The target is a DUF5611 domain-containing protein from Archaea, and the sequence here may be just one domain of it. The site is a surface where helices meet strands and loops, and we approach it with an 85-residue minibinder. Every structure is a computed model of the two together, and every outcome is a prediction drawn from those models, with nothing measured.

Target sequence: MQQYDIKRGLQENLEKEKLKATAQNVFGKADEKDGKLVISFGALKELKVWSEGKKLCVDTTMDTSVGNDIAAQTIKAYNTFLERVTGLTSKERGKKAQKAAKEGKL

Starting binder: SREKEKFFKELLREVEKNFDEKKRKIIEKELYDFYYGKLLKAKSSKEANRELYIVIYKLEKIITDKEFEGAFYKLVIYLMELVNL

Modelled complex:
């Protein structure tokens, strides 16, 4: 399970109907089970999506046997989804995490 | 676990297939430091995921050529699955 912070002012993106609409727009289809969205797309055998405590939560199961083109399509779509919901890019999250680790804030 | 270690070795083989010698050495060092130095020592999902974001960021700075973009994203897929094992 991974949790992602939401940029200030974008908390409405976690509302159930809006979250589902974003997932459908990015991945084409999103099913719902037990209060979570369930998606299959490219190398994502399963992506589960929900919200907790004003954070975006995801669970991923990957197919590592896919070729490079499917891998790229999958990760680009996944990052697009995260960016639309959270307002932050993968690069911004990684840079922020690395800076915090160097400053002893682990 | 044996499964996690086996999967990490598969990840390293993907690096050997897809990158030149100089890039391979740098990438393998980062992956080795991530797996043995961070991931195996992580005490929570939050800590493991933070280290995942860091290694992806580091690799993105190393793998800048457009022709290796697909290979980079395949590494990301492997890393995301590895953290789940």
């Amino acid at each position: 399970m991974q949790q992602y912070d939401i940029k200030r002012g974008l908390q409405e993106n976690l509302e159930k109907e809006k979250l589902k609409a974003t997932a459908q727009n990015v991945f084409g289809k999103a099913d719902e089970k037990d209060g979570k969205l369930v998606i299959s797309f490219g190398a994502l055998k399963e992506l589960k999506v929900w919200s907790e405590g004003k954070k975006l939560c995801v669970d991923t199961t990957m197919d590592t046997s896919v070729g490079n083109d499917i891998a790229a399509q999958t990760i680009k779509a996944y990052n697009t989804f995260l960016e639309r919901v959270t307002g932050l890019t993968s690069k911004e999250r990684g840079k922020k995490a690395q800076k915090a680790a160097k400053e002893g804030k682990l | 676990s044996r499964e996690k270690e086996k999967f990490f070795k598969e990840l390293l083989r993907e690096v050997e297939k897809n990158f030149d010698e100089k890039k391979r050495k740098i990438i393998e060092k980062e992956l080795y430091d991530f797996y043995y130095g961070k991931l195996l020592k992580a005490k929570s999902s939050k800590e493991a995921n933070r280290e995942l974001y860091i290694v992806i960021y580091k690799l993105e700075k190393i793998i800048t050529d457009k022709e290796f973009e697909g290979a980079f994203y395949k590494l990301v897929i492997y890393l995301m699955e590895l953290v789940n094992l």

At the outset, the binder's fourth helix lies across a largely nonpolar patch around target Met62, Ala71 and Ile75. Its third helix runs past the target's N-terminus and the helical stretch from Lys91 to Gln98. We compare each variant with the current lead, which begins as this starting design.

## Variant 1: position 50

p.Arg50Ile leaves the ranking essentially unchanged. In the third helix, binder Arg50 only grazes target Ala97 and Leu106, while isoleucine rests against Leu106. That nonpolar pairing brings no evident advantage, so arginine stays.

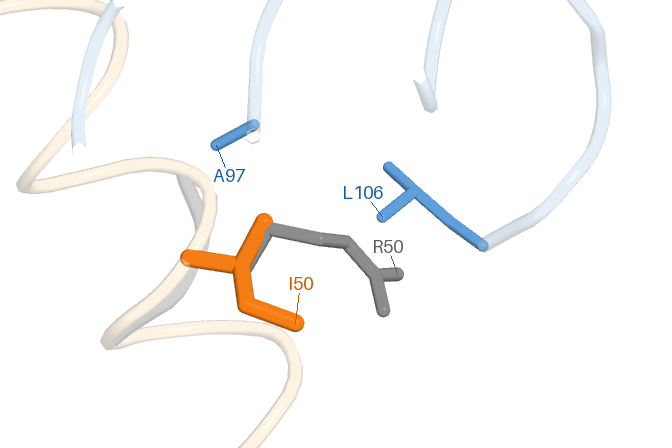
Here is p.Arg50Ile near target Ala97 and Leu106, with the old side chain gray, the new one orange and target residues blue. Only one of the repeated predictions is pictured each time, with dashes for its possible hydrogen bonds; the discussion ignores those that don't recur across predictions.

## Variant 2: positions 7 and 50

p.Phe7Ala + p.Arg50Ile ranks level with the current lead. Ile50 again meets target Leu106, while trimming Phe7 in the first helix removes its contact with target Thr64. Other contacts appear, including a hydrogen bond from binder Asn49 to target Gln2. The ring seems dispensable here, but neither mutation is kept.

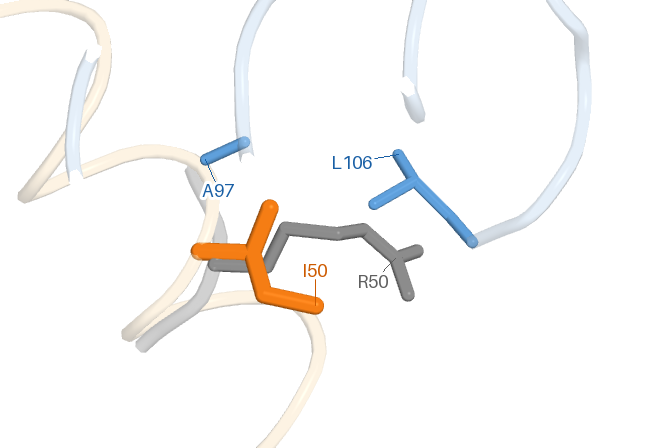
The p.Arg50Ile mutation is shown with target Ala97 and Leu106.

## Variant 3: position 53

p.Tyr53Glu is predicted to stabilize the complex. The tyrosine, in the third helix, leans against target Tyr4; glutamate instead forms a salt bridge with target Arg93. The charge pairing may help, or this spot may simply suit a flexible polar side chain better than a ring. This variant becomes the current lead.

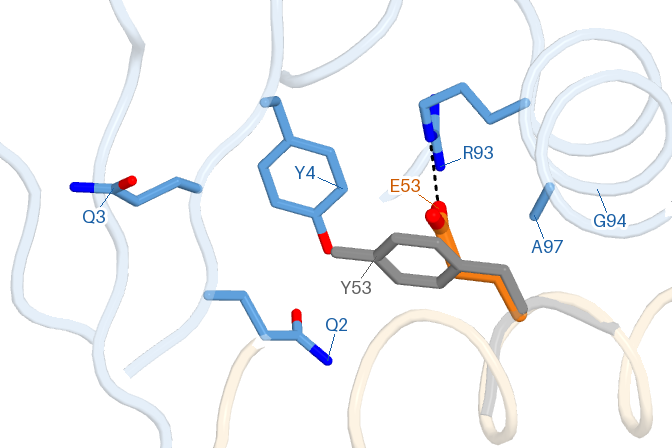
The p.Tyr53Glu mutation appears among target residues including Tyr4 and Arg93.

## Variant 4: position 50

p.Arg50Ile, now alongside Glu53, makes no appreciable difference to the ranking. In this lead, binder Arg50 lies against target Ala97, which the shorter isoleucine merely brushes. That contact probably contributes little, and we keep arginine.

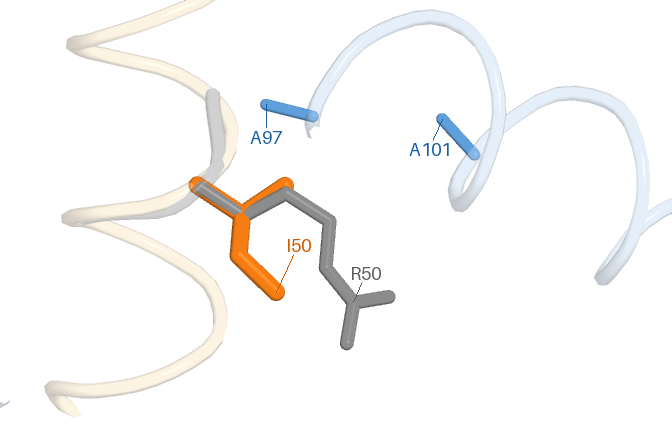
Target Ala97 and Ala101 are drawn beside p.Arg50Ile.

## Variant 5: position 77

p.Ile77Trp is predicted to destabilize the complex severely. From the fourth helix, binder Ile77 nestles among target Ala43, Met62, Thr64, Ala71 and Ile75. Tryptophan gives up Ala43 and Thr64, reaches target Leu44, Thr74 and Tyr78, and hydrogen bonds to the backbone of target Ala71.

That may sound like a fair trade, but look at the neighbors: binder Tyr73 loses target Ala71, and binder Met80 loses target Thr60. The likely explanation is that the bulky ring disturbs how the helix sits, which new hydrogen bonds elsewhere cannot offset. Isoleucine stays.

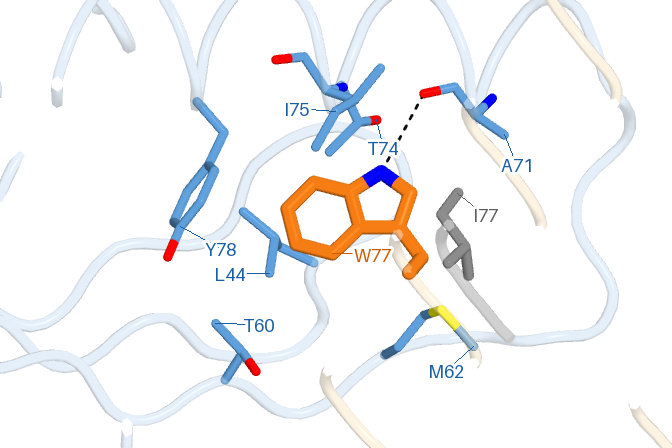
The p.Ile77Trp mutation is surrounded by target Leu44, Thr60, Met62, Ala71, Thr74, Ile75 and Tyr78.

## Variant 6: position 70

With p.Gly70Lys, the ranking holds steady. Glycine in the fourth helix scarcely reaches target Asn68, whereas lysine lies along target Asn68, Asp69 and Ala72 and forms a salt bridge with Asp69. Binder Tyr73 meanwhile loses target Ala71. Perhaps the cost of shedding water from the charges cancels their attraction. The lead is unchanged.

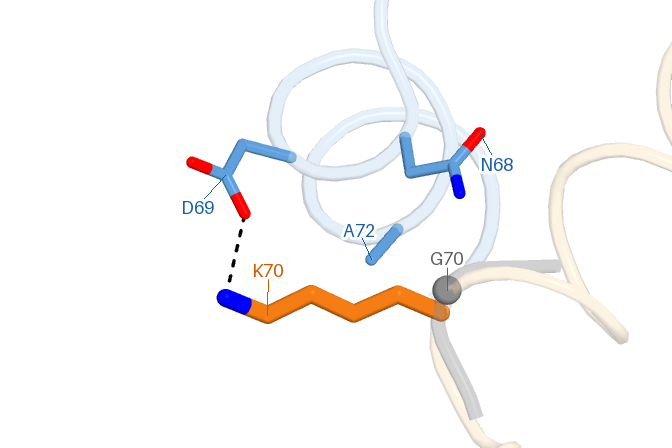
This view shows p.Gly70Lys with target Asn68, Asp69 and Ala72.

## Variant 7: position 57

p.Tyr57His ranks neither higher nor lower. Both rings lie against target Gly94, Lys95 and Gln98, suggesting that the smaller one covers this helical surface adequately. Tyrosine remains in the binder's third helix.

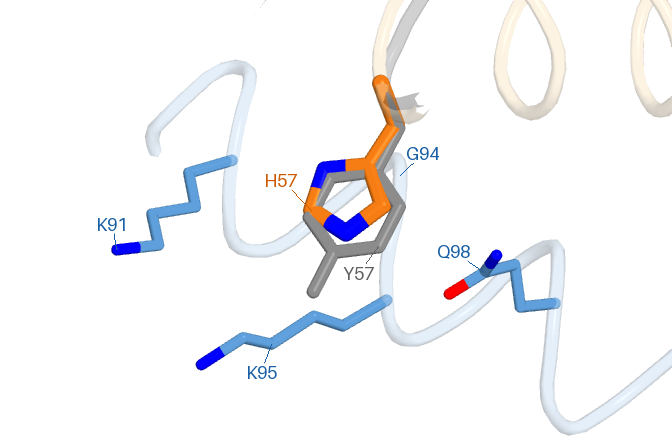
The p.Tyr57His mutation faces target Lys91, Gly94, Lys95 and Gln98.

## Variant 8: position 71

p.Ala71Gln has no clear effect on predicted stability. The binder's own Ala71, in the fourth helix, only skims target Asn68. Glutamine could offer a hydrogen bond, yet comes no more firmly into contact and is not retained.

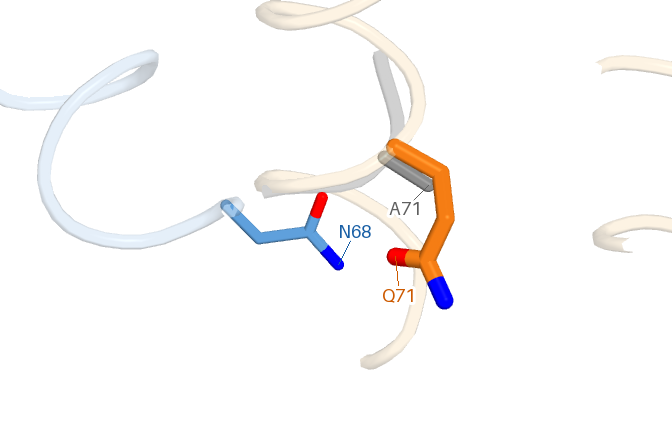
Target Asn68 is shown near the binder's p.Ala71Gln.

## Variant 9: position 49

p.Asn49His comes out even with the current lead. Histidine reproduces asparagine's hydrogen bond to the backbone of target Met1 and its contact with Gln2, so either polar group appears to serve. Binder Ser45 also bonds to that backbone, without evident benefit. We stay with asparagine.

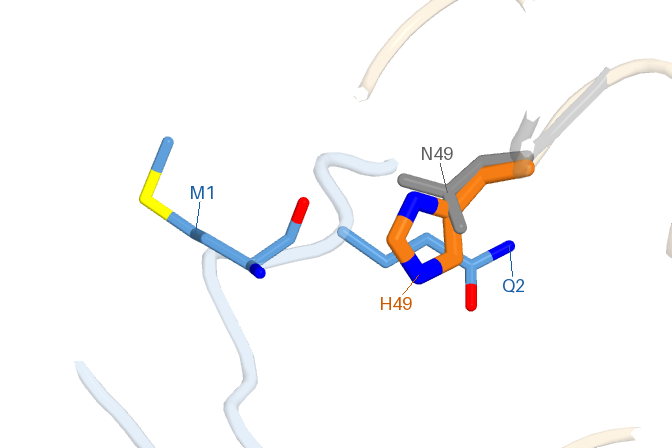
The p.Asn49His mutation sits beside target Met1 and Gln2.

## Variant 10: position 81

For p.Glu81Gln, predicted stability is much the same. Both side chains reach from the fourth helix to lie against target Met62 and hydrogen bond to its backbone. The negative charge therefore looks unnecessary, though glutamate remains in the lead.

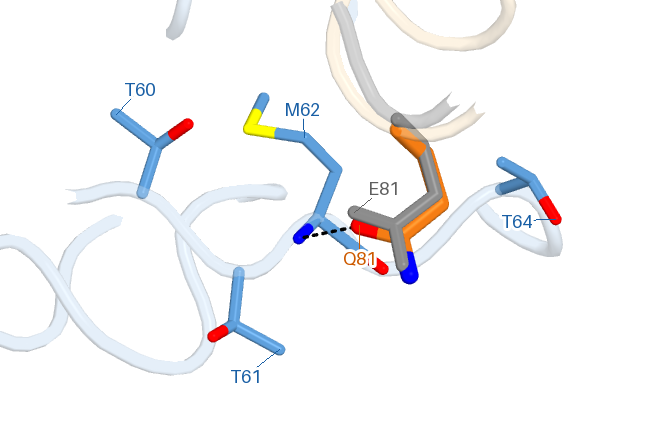
Here p.Glu81Gln is drawn with target Thr60, Thr61, Met62 and Thr64.

## Variant 11: position 71

p.Ala71Ile does not shift the ranking. Like alanine and glutamine, isoleucine makes only glancing contact with target Asn68. This binder position seems too peripheral for its chemistry to matter much, and alanine stays.

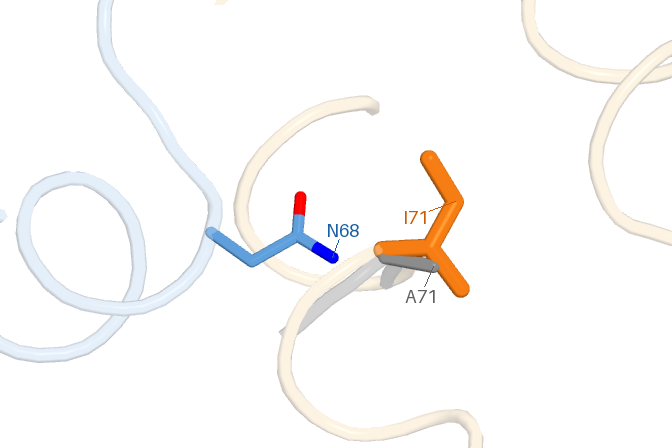
The binder's p.Ala71Ile is pictured with target Asn68.

## Variant 12: positions 50 and 73

p.Arg50Asn + p.Tyr73Leu ranks on a par with the current lead. Asn50 loosens the contact with target Ala97. In the fourth helix, Leu73 keeps tyrosine's contacts with target Ala72, Ile75 and Lys76 but loses Ala71, and binder Ile77 loses target Ala43. A nonaromatic, hydrophobic side chain apparently suffices at 73. Neither mutation is carried forward.

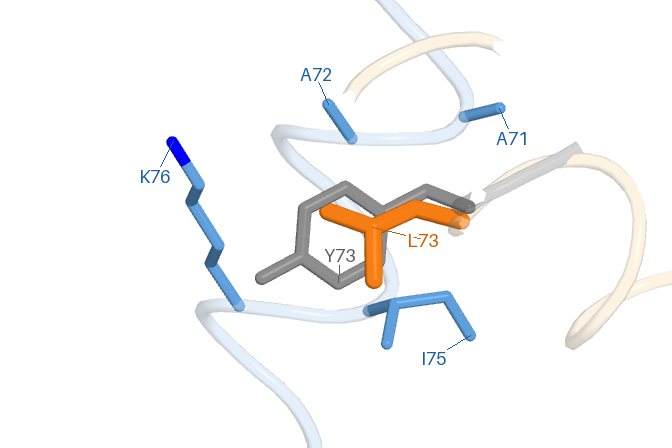
The p.Tyr73Leu mutation is set against target Ala71, Ala72, Ile75 and Lys76.

## Variant 13: positions 53 and 71

p.Glu53Arg + p.Ala71Thr leaves predicted stability about where it is. The salt bridge to target Arg93 disappears, and Arg53 instead contacts target Tyr4 and hydrogen bonds to the backbone of Gln3. Binder Thr71 still only grazes target Asn68.

So the bridge does not look essential: flexible side chains of either charge can find a polar partner here. The lead keeps Glu53 and Ala71.

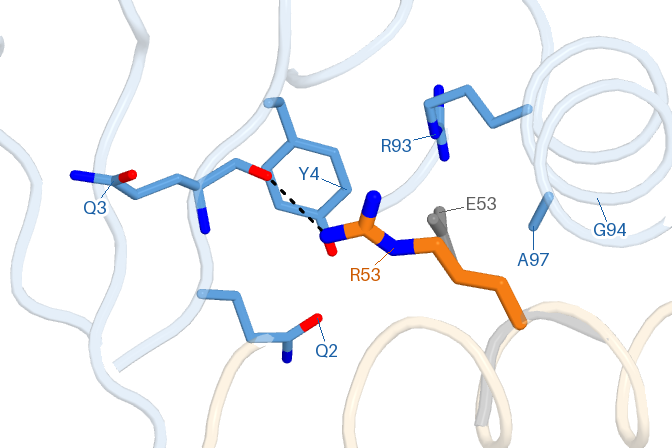
The p.Glu53Arg mutation is shown among target residues including Gln3, Tyr4 and Arg93.

## Variant 14: positions 73 and 76

p.Tyr73Arg + p.Val76Leu ranks lower. Leu76 touches target Ile75 just as valine does. Arg73 retains target Ala71, Ala72 and Ile75 but loses Lys76, and the salt bridge from binder Glu69 to that lysine also goes. A positive charge near the lysine is a plausible cause, although the larger leucine could share the blame. Both mutations are dropped.

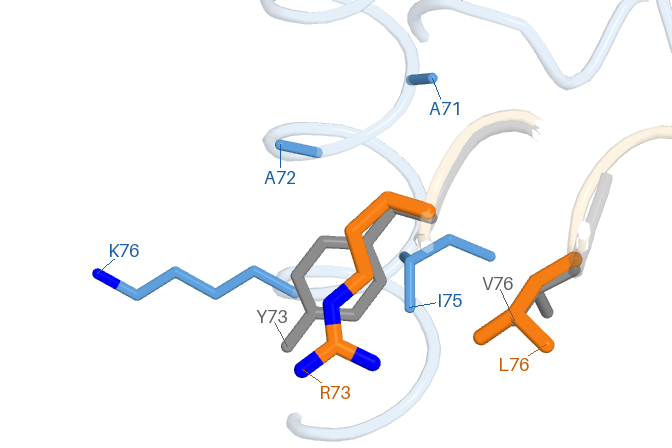
Target Ala71, Ala72, Ile75 and Lys76 are drawn with p.Tyr73Arg + p.Val76Leu.

## Variant 15: positions 18 and 77

p.Asn18Gln + p.Ile77Val ranks higher. In the first helix, Asn18 has no lasting contact with the target, while the longer glutamine hydrogen bonds to target Asn68. Val77 keeps all of isoleucine's partners with a smaller side chain. The new bond, an easier fit, or both may be responsible; we cannot separate them. Both mutations enter the current lead.

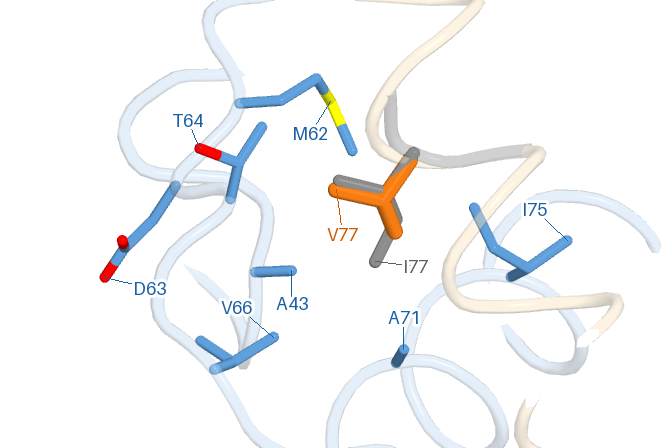
The p.Ile77Val mutation appears among target residues including Ala43, Met62, Thr64, Ala71 and Ile75.

## Variant 16: positions 55 and 81

p.Val55Ile + p.Glu81Gln produces no real change in rank. Neither residue at binder position 55 engages the target consistently, and Gln81 again preserves the interactions with target Met62. Binder Tyr57 gains target Lys91, and binder Lys46 is no longer close to the like-charged target Lys55, but neither shift brings a visible gain. The lead stands.

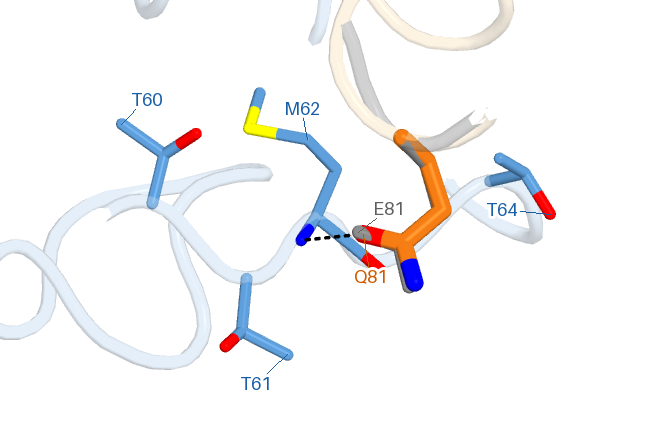
This close-up places p.Glu81Gln beside target Thr60, Thr61, Met62 and Thr64.

## Variant 17: positions 45 and 49

p.Ser45Asp + p.Asn49His is predicted to be about as stable as the current lead. In the third helix, Asp45 only skims target Met1, as serine does. His49 keeps target Gln2 but this time lacks the hydrogen bond to the Met1 backbone, suggesting that bond matters little. Neither mutation is kept.

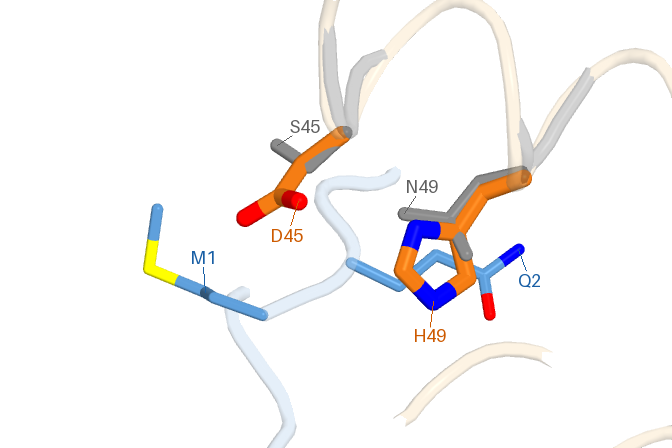
Target Met1 and Gln2 accompany p.Ser45Asp + p.Asn49His.

## What the target wants

The best design overall is variant 15, carrying p.Asn18Gln + p.Tyr53Glu + p.Ile77Val. It ranks higher than the start, and its interface is modeled with confidence.

Final binder: SREKEKFFKELLREVEKQFDEKKRKIIEKELYDFYYGKLLKAKSSKEANRELEIVIYKLEKIITDKEFEGAFYKLVVYLMELVNL

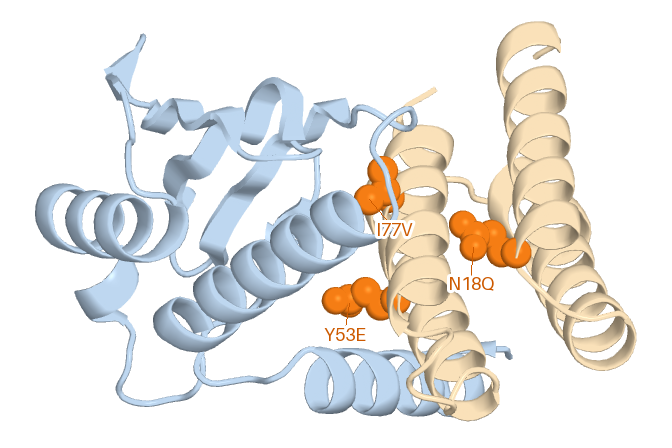
The final complex shows the target in pale blue, the binder in pale orange and side chains that differ from the start as orange spheres.

The predictions favor a binder whose fourth helix covers the patch around target Met62, Ala71 and Ile75. That calls for a compact hydrophobic residue at binder position 77, with tyrosine or leucine at 73. Binder Val76 and Met80 complete the nonpolar face, while Lys74, Asn84 and either glutamate or glutamine at 81 hydrogen bond to the target backbone. Of these, Lys74, Met80 and Asn84 are never mutated, so their roles rest on modeled contacts alone.

Along the third helix, the models prefer a flexible charged residue to tyrosine at 53, and accept tyrosine or histidine at 57. Binder Gln18, reaching target Asn68, is favored in company with Val77. Binder positions 49, 50, 70 and 71 tolerate the substitutions tried without rewarding them.

What the predictions advise against is a bulky ring at binder position 77, and arginine at 73 combined with leucine at 76. They favor preserving the fit of that helix over adding contacts for their own sake.